Interface edits in a nanobody against an archaeal CoA-binding domain-containing protein

The target was a CoA-binding domain-containing protein from Archaea.

Target sequence: MVLEKLKEENTVIALIGASNDKQKYGNKIYCDLRSKGYNVVPINPKEKLIEGDKAYASIEEMESLPDIANFVVPPPVAMKITPHISELGIKHLWFQPGSESKELETWLKNTEGIKYLINSCIMVETR

Starting nanobody (VHH) sequence, numbered sequentially along the chain: QVQLQESGGGLVQPGGSLRLSCAASGFTFSDYPMSWVRQAPGEGREWVSTITLSGGAAYYADSVEGRFTIARDNVKNTLYLLMDSLKSDDTAVYYCARGKGPRRVEEFHYWGQGTQVTVSS

Backbone model:
């Protein structure tokens, strides 16, 4: 279960779609997880820093791979990125409300070894 | 238990080639990205290369890119490193490794015993 993985010591979360725009959920989620003491790494292809922290353009550029990929991106972006994430061996995928699609859900159901959450907000589940 | 066993090392002249193999057992090989890491005498371990689950993509340290090719056979549960244009600086023990850290060797949790590659004239 993705929630069980989140509770493990030293779990690393990559937040795909992290943002410096304080009105976007990519910023709200990043700041919330940091304030709760989670080990979260921001992923954004256009920013070198998110809230002053080093950001990576993609997961494969990280110095070590995350345990959980959390998606706060539009559905077409989520669908494009997810197969690449799976090929890196990341088995716990979390899609924020608004990042999922019927196409993505079909792909996830047909892919062995992937544990996922959709329609679930990590800020709410970590209270 | 995870077992990784490297082979194929040896003595080779500069400019020569070698192919390393790693036999994997005790886990579902095709479910994990796999890596090569090396350790030169008196030095720390250095990440060399990582290959994705299917072998659809591969990543290399700058020092070996263009000269080394990582490959895998998910039917035979075997990881390979084809080394071309070898230099004396490539002299090291080469380890097959499984873990999360393509660039941070401390994130590799399973290791083989290594195979020695020596490049000298």
């Amino acid at each position: 279960m993705v929630l069980e993985k989140l509770k493990e010591e030293n779990t690393v979360i990559a937040l795909i779609g992290a943002s410096n725009d304080k009105q976007k959920y990519g910023n709200k989620i990043y700041c919330d997880l940091r304030s709760k003491g989670y080990n979260v790494v921001p992923i954004n292809p256009k920013e070198k820093l998110i809230e002053g922290d080093k950001a990576y353009a993609s997961i494969e550029e990280m110095e070590s791979l995350p345990d959980i990929a959390n998606f706060v991106v539009p559905p077409p972006v989520a669908m494009k990125i997810t197969p690449h994430i799976s090929e890196l061996g990341i088995k716990h995928l979390w899609f924020q409300p608004g990042s999922e699609s019927k196409e993505l859900e079909t792909w996830l159901k047909n892919t062995e070894g992937i544990k996922y959450l959709i329609n679930s907000c990590i800020m709410v589940e970590t209270r | 238990q995870v077992q990784l066993q490297e082979s194929g090392g040896g003595l080779v002249q500069p400019g020569g080639s070698l192919r390393l193999s790693c036999a994997a057992s005790g886990f579902t090989f095709s479910d994990y990205p796999m890596s090569w890491v090396r350790q030169a005498p008196g030095e720390g371990r250095e990440w060399v290369s990582t290959i994705t689950l299917s072998g659809g993509a591969a990543y290399y340290a700058d020092s070996v890119e263009g000269r080394f090719t990582i490959a895998r056979d998910n039917v035979k549960n075997t990881l390979y490193l084809l080394m071309d244009s070898l230099k004396s600086d490539d002299t090291a023990v080469y380890y097959c490794a499984r873990g999360k850290g393509p660039r941070r060797v401390e994130e590799f949790h399973y290791w083989g015993q290594g195979t020695q590659v020596t490049v000298s004239s």

All structures were computed, and the effects on binding are estimates that have not been tested by experiment.

Variant 1. T52Y replaced a CDR2 threonine that lay against target E87 and hydrogen-bonded to it. The predicted affinity came out behind that of the starting design, which remained the incumbent. The variant could not be placed reliably on the target, but an aromatic ring may be too bulky for the space beside E87.

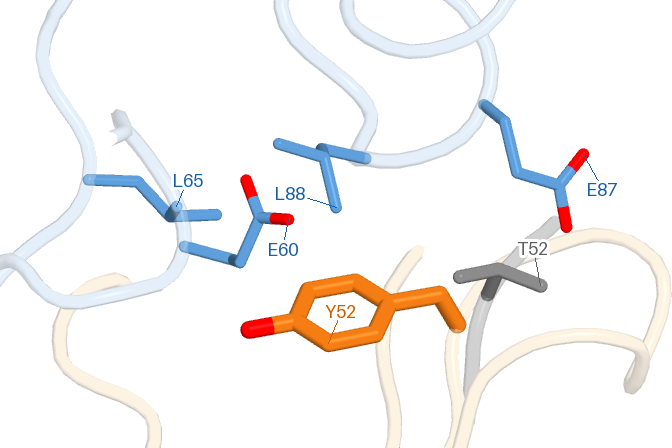
Binder edit T52Y, with the old side chain in gray, the new one in orange, and target residues E60, L65, E87 and L88 in blue. Each close-up shows one of several predicted models, with close polar atoms joined by dashes; only those that persist from model to model count as bonds in the text.

Variant 2. Y59R exchanged a binder tyrosine that rested on target E60 and L88 for arginine. The variant was expected to bind far less avidly than the incumbent. Its binding geometry was uncertain. A charged group is probably a poor neighbor for the target's nonpolar L88, even with a glutamate close by.

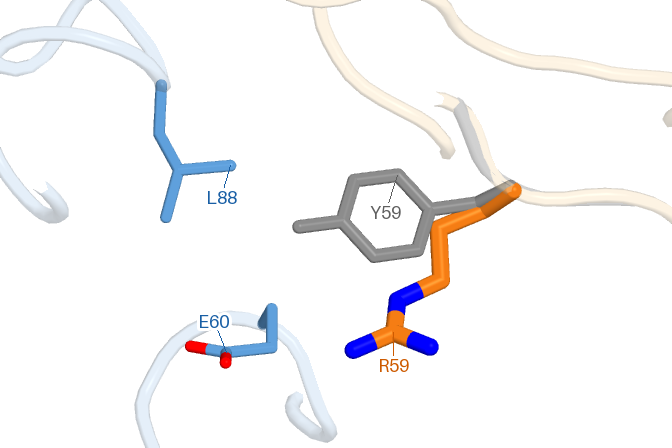
Y59R, superimposed on the earlier design's pose, with target E60 and L88.

Variant 3. S54R altered a CDR2 serine that hydrogen-bonded to target E87 through both backbone and side chain. With this edit, the binder was predicted to hold the target less firmly. No dependable model of the new contacts emerged. Although arginine complements glutamate in charge, it is probably too long to reproduce the close bond made by the serine hydroxyl.

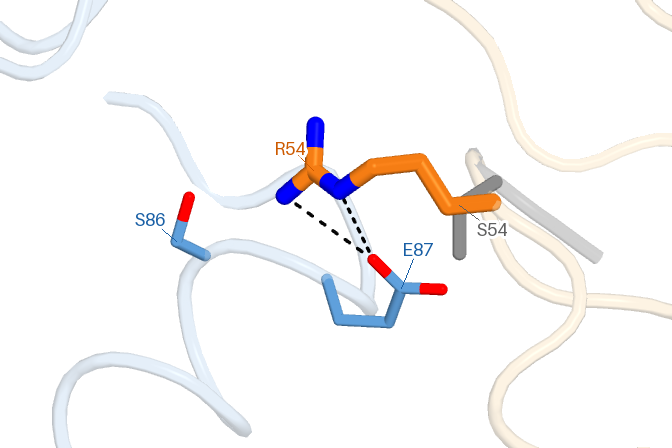
S54R beside target S86 and E87.

Variant 4. L53V shortened a CDR2 leucine that touched target E87 and G89 and shared a main-chain hydrogen bond with E87. With valine installed, the nanobody was computed to be an inferior binder. Its placement was unresolved, but a shorter side chain that branches next to the backbone may cover this patch less well.

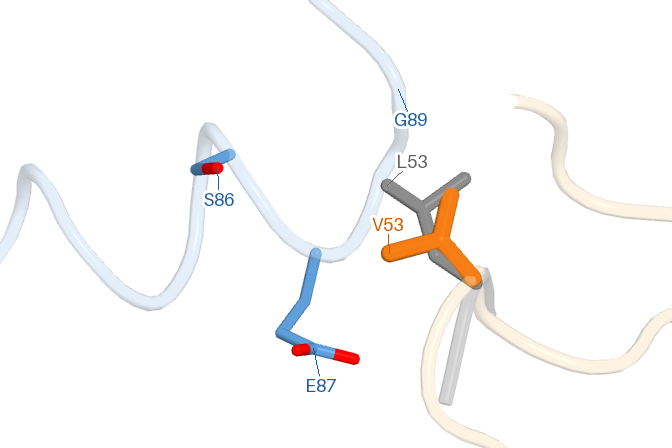
L53V with target S86, E87 and G89.

Variant 5. R103W replaced a CDR3 arginine that hydrogen-bonded to the backbone of target E60 and M62, lay against E63 and paired with its main chain. Carrying tryptophan, the binder formed a predicted interaction far weaker than the incumbent's. The complex could not be modeled with confidence. Arginine can donate hydrogen bonds to several backbone carbonyls at once, an arrangement that a rigid indole is unlikely to match.

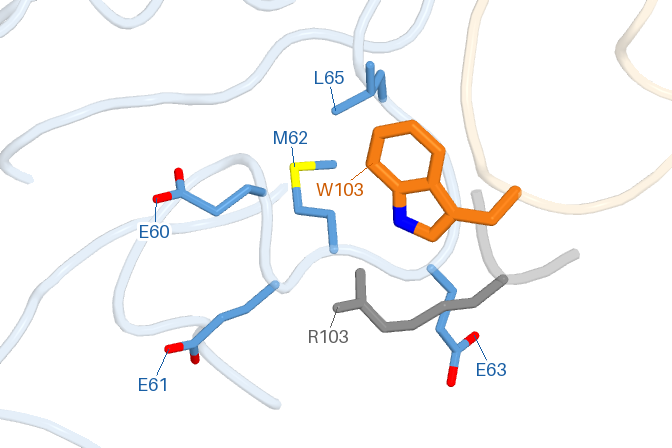
R103W with target E60, E61, M62, E63 and L65.

Variant 6. L53Y+Y59E changed both the binder leucine on target E87 and G89 and the binder tyrosine on target E60 and L88. Predicted binding was far weaker than that of the incumbent. No reliable contacts were obtained, and neither edit was tested alone. The new glutamate may have been repelled by target E60, and the new tyrosine may have fitted poorly in the leucine's place.

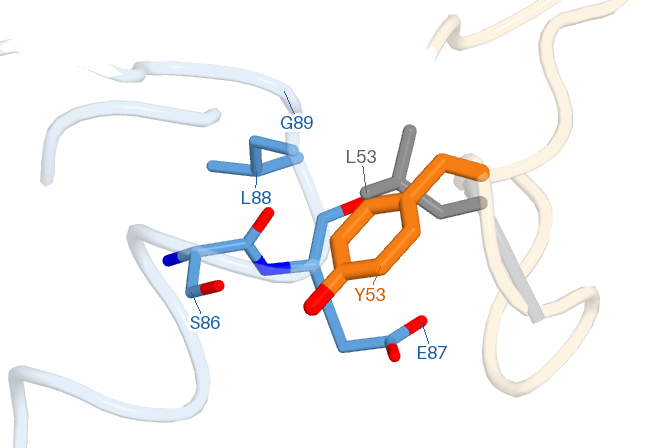
L53Y, overlaid on the earlier design's pose, with target S86, E87, L88 and G89.

Variant 7. K100V removed a CDR3 lysine that formed a salt bridge with target D67 and a main-chain hydrogen bond with target L65. Set against the incumbent, the variant came out far behind in computed affinity. Its position on the target was poorly defined. Valine cannot pair with aspartate, so loss of the salt bridge was the likeliest cause.

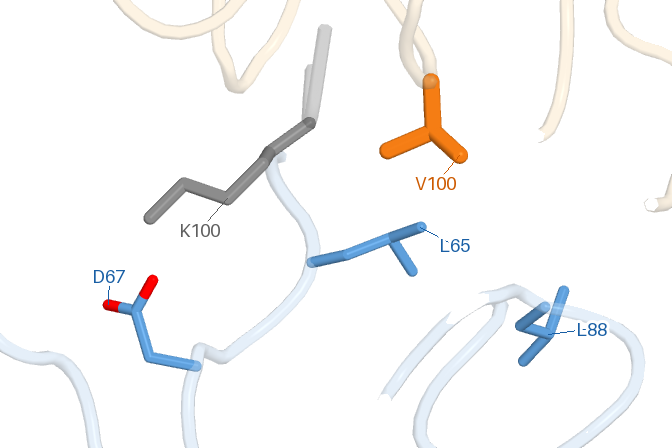
K100V, laid onto the earlier design's pose, with target L65, D67 and L88.

Variant 8. G56A+R104K combined edits in CDR2 and CDR3. Binder G56 had only grazed target E87, while binder R104 engaged target E63 through packing, a salt bridge and a main-chain hydrogen bond. The variant was predicted to bind more avidly and became the incumbent, with both edits carried forward. A56 now rested on E87, and K104 kept the packing and main-chain bond to E63 without the salt bridge. That bridge thus appeared dispensable, although this comparison could not assign the gain to either edit.

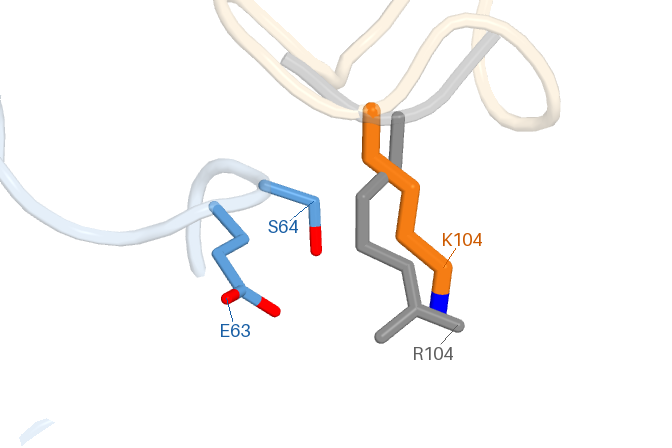
R104K beside target E63 and S64.

Variant 9. P102L replaced a CDR3 proline that contacted target L65. With leucine there, the binder was predicted to hold the target far more firmly, and this variant became the incumbent. L102 retained the L65 contact, reached target E60 and formed a main-chain hydrogen bond with target E63. The larger nonpolar side chain probably filled the space better. Leucine also has the backbone NH that proline lacks, which may have helped CDR3 pair with the target loop.

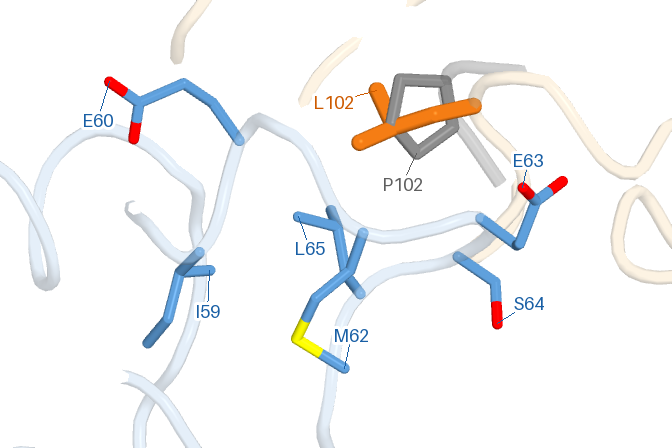
P102L among target I59, E60, M62, E63, S64 and L65.

Variant 10. T52L put leucine in place of the binder threonine that touched and hydrogen-bonded to target E87. The result was predicted to be a roughly equivalent binder, and the edit was not kept. L52 lost the hydrogen bond but lay against target E87 and L88. Binder L53 and L102 also reached L88, and binder E107 gained a hydrogen bond to target S64. Meanwhile, binder Y59 lost its packing against target E60 and L88, and L102 lost its main-chain bond to target E63. These gains and losses plausibly canceled.

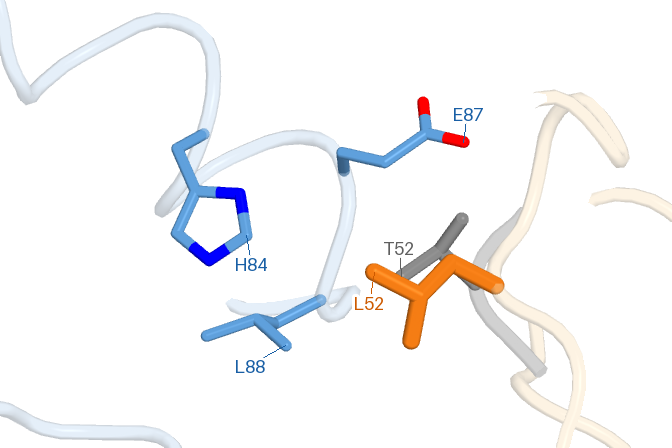
T52L with target H84, E87 and L88.

Variant 11. Y59R was made again, now in an incumbent whose tyrosine rested on target E60 and L88 and also hydrogen-bonded to target H84. Carrying arginine, the binder formed a weaker predicted interaction than the incumbent did. R59 bonded to the backbone of E60 and formed a salt bridge with target E61. Nearby, binder R103 shifted a hydrogen bond from the backbone of E60 to that of E61 and stopped packing against E61. The new salt bridge apparently did not repay the lost tyrosine contacts and the disturbance to R103.

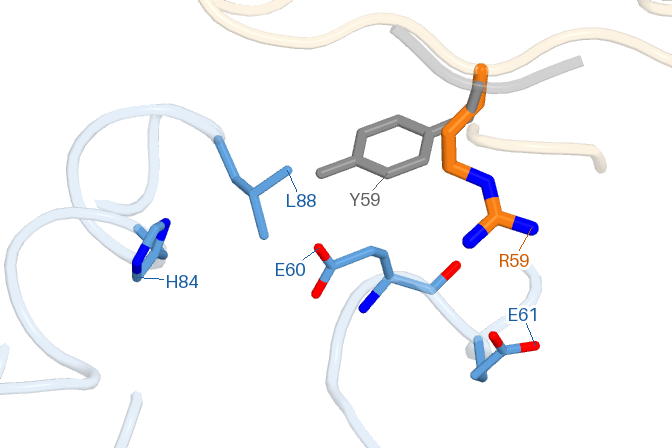
Y59R with target E60, E61, H84 and L88.

Variant 12. G101K+R103Y changed two CDR3 residues. The glycine made only marginal contact with target S64, whereas the arginine hydrogen-bonded to the backbone of target E60, M62 and E63 and lay against E61. Computed binding was far weaker than that of the incumbent. No trustworthy geometry was found, and the two effects could not be separated. The result agreed with R103W in suggesting that an aromatic ring cannot replace this arginine, though losing the flexible glycine may also have mattered.

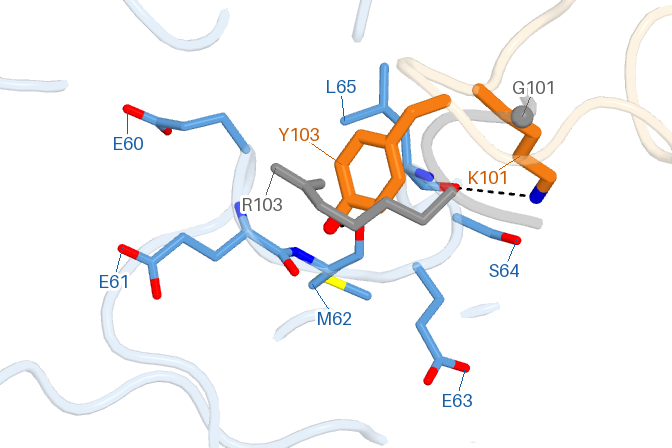
G101K+R103Y along target residues E60 to L65.

Variant 13. A56G removed the binder methyl group that rested on target E87. The predicted affinity came out about even with the incumbent's, and alanine was retained. G56 scarcely reached E87, and binder L53 lost a backbone hydrogen bond to that residue. Binder L102 gained contact with target S64 while losing its main-chain bond to target E63. The methyl group seemed to matter little, which pointed toward R104K as the source of the gain in variant 8, although P102L had since changed the background.

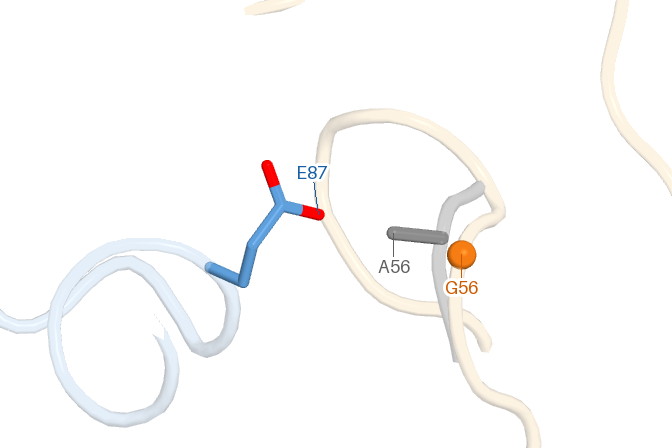
A56G beside target E87.

Variant 14. P33E replaced a CDR1 proline that sat against target L88. The variant was expected to bind far less avidly than the incumbent. E33 touched target L65 instead of L88. Placing a carboxylate near these leucines, on an already acidic surface, was probably costly, and the proline may also have helped to hold CDR1 in shape.

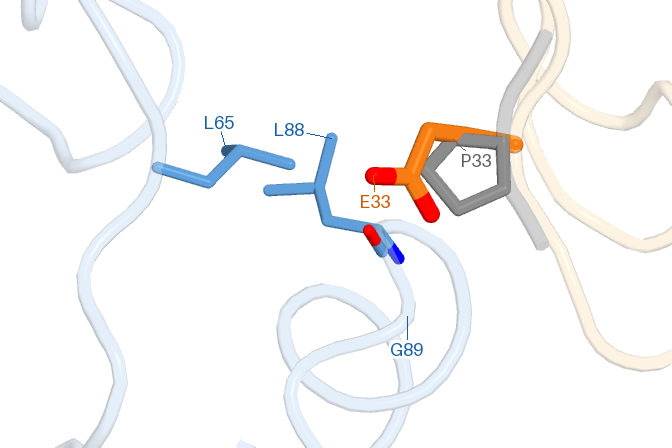
P33E with target L65, L88 and G89.

Variant 15. Y59V substituted valine for the binder tyrosine that contacted target E60 and L88 and hydrogen-bonded to H84. With this edit, the binder was computed to hold the target more firmly, and the variant became the incumbent. V59 touched only E60, while binder L102 gained contact with target S64 and lost its main-chain bond to target E63. The contacts did not explain the gain, particularly as the same shift at L102 had accompanied the neutral A56G edit. A compact, uncharged side chain may simply be easier to accommodate here.

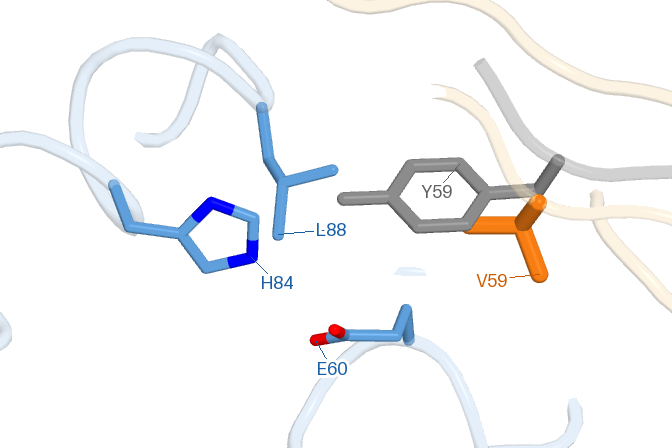
Y59V with target E60, H84 and L88.

Variant 16. T52L+S54G removed both CDR2 hydroxyls that hydrogen-bonded to target E87; the threonine had also lain against E87 and target L88. With both edits installed, the nanobody was predicted to be a far inferior binder, and the incumbent stood. The new contacts could not be established. Because T52L alone had been tolerated in an earlier background, the loss probably reflected S54G or the removal of both hydroxyls together.

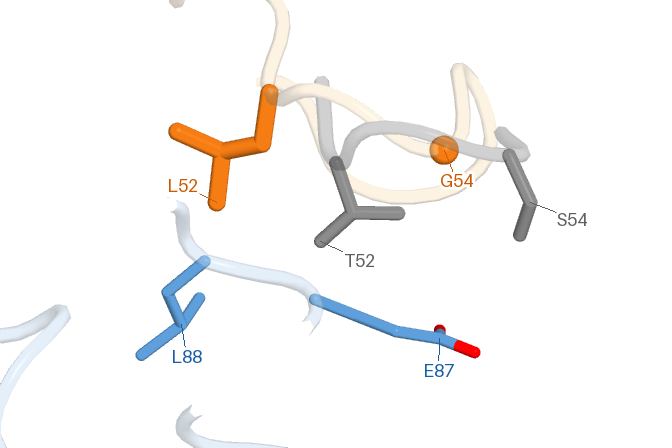
T52L+S54G with target E87 and L88.

The best design overall was variant 15, which carried G56A+Y59V+P102L+R104K. It was predicted to bind far more strongly than the starting design, and its interface was modeled with confidence.

Final sequence: QVQLQESGGGLVQPGGSLRLSCAASGFTFSDYPMSWVRQAPGEGREWVSTITLSGAAAVYADSVEGRFTIARDNVKNTLYLLMDSLKSDDTAVYYCARGKGLRKVEEFHYWGQGTQVTVSS

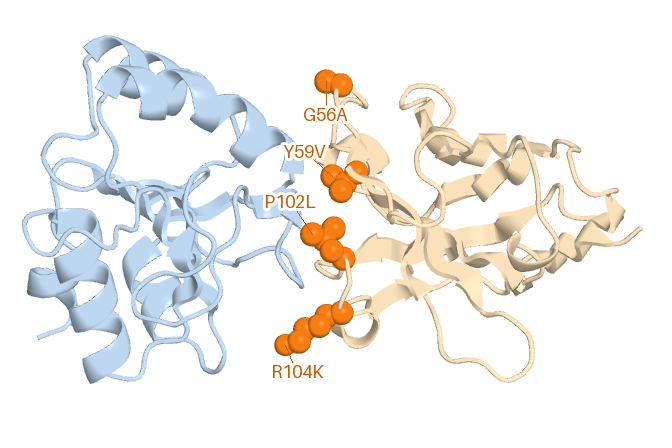
The whole final complex, with the target in pale blue, the binder in pale orange and the side chains that differ from the start as orange spheres.

The predictions favored a binder that grips two neighboring parts of this target. The first is the acidic stretch from E60 to D67, which runs from a helix into a loop and pairs with the CDR3 main chain. Here the preferred binder residues were lysine at 100 for a salt bridge to target D67, leucine at 102 to cover target E60, S64 and L65, and arginine at 103 to bond with the exposed target backbone. Lysine at 104 served against target E63 without a salt bridge.

The second part is the helix end at target E87 and L88. It favored proline at binder position 33 against L88, leucine at 53 over E87 and G89, and small hydroxyl side chains at 52 and 54 around E87. Leucine was tolerated at 52 with S54 present, and either alanine or glycine suited 56. At binder position 59, between the two parts, valine was preferred to tyrosine, and tyrosine to arginine.

The predictions argued against aromatic rings at binder positions 52 and 103, valine at 53 and 100, glutamate at 33, charge at 59, and losing the hydroxyls at 52 and 54 together. Despite the acidity of the site, arginine at 54 or 59 lowered predicted binding, so positive charge appeared useful only where the side chain also fitted.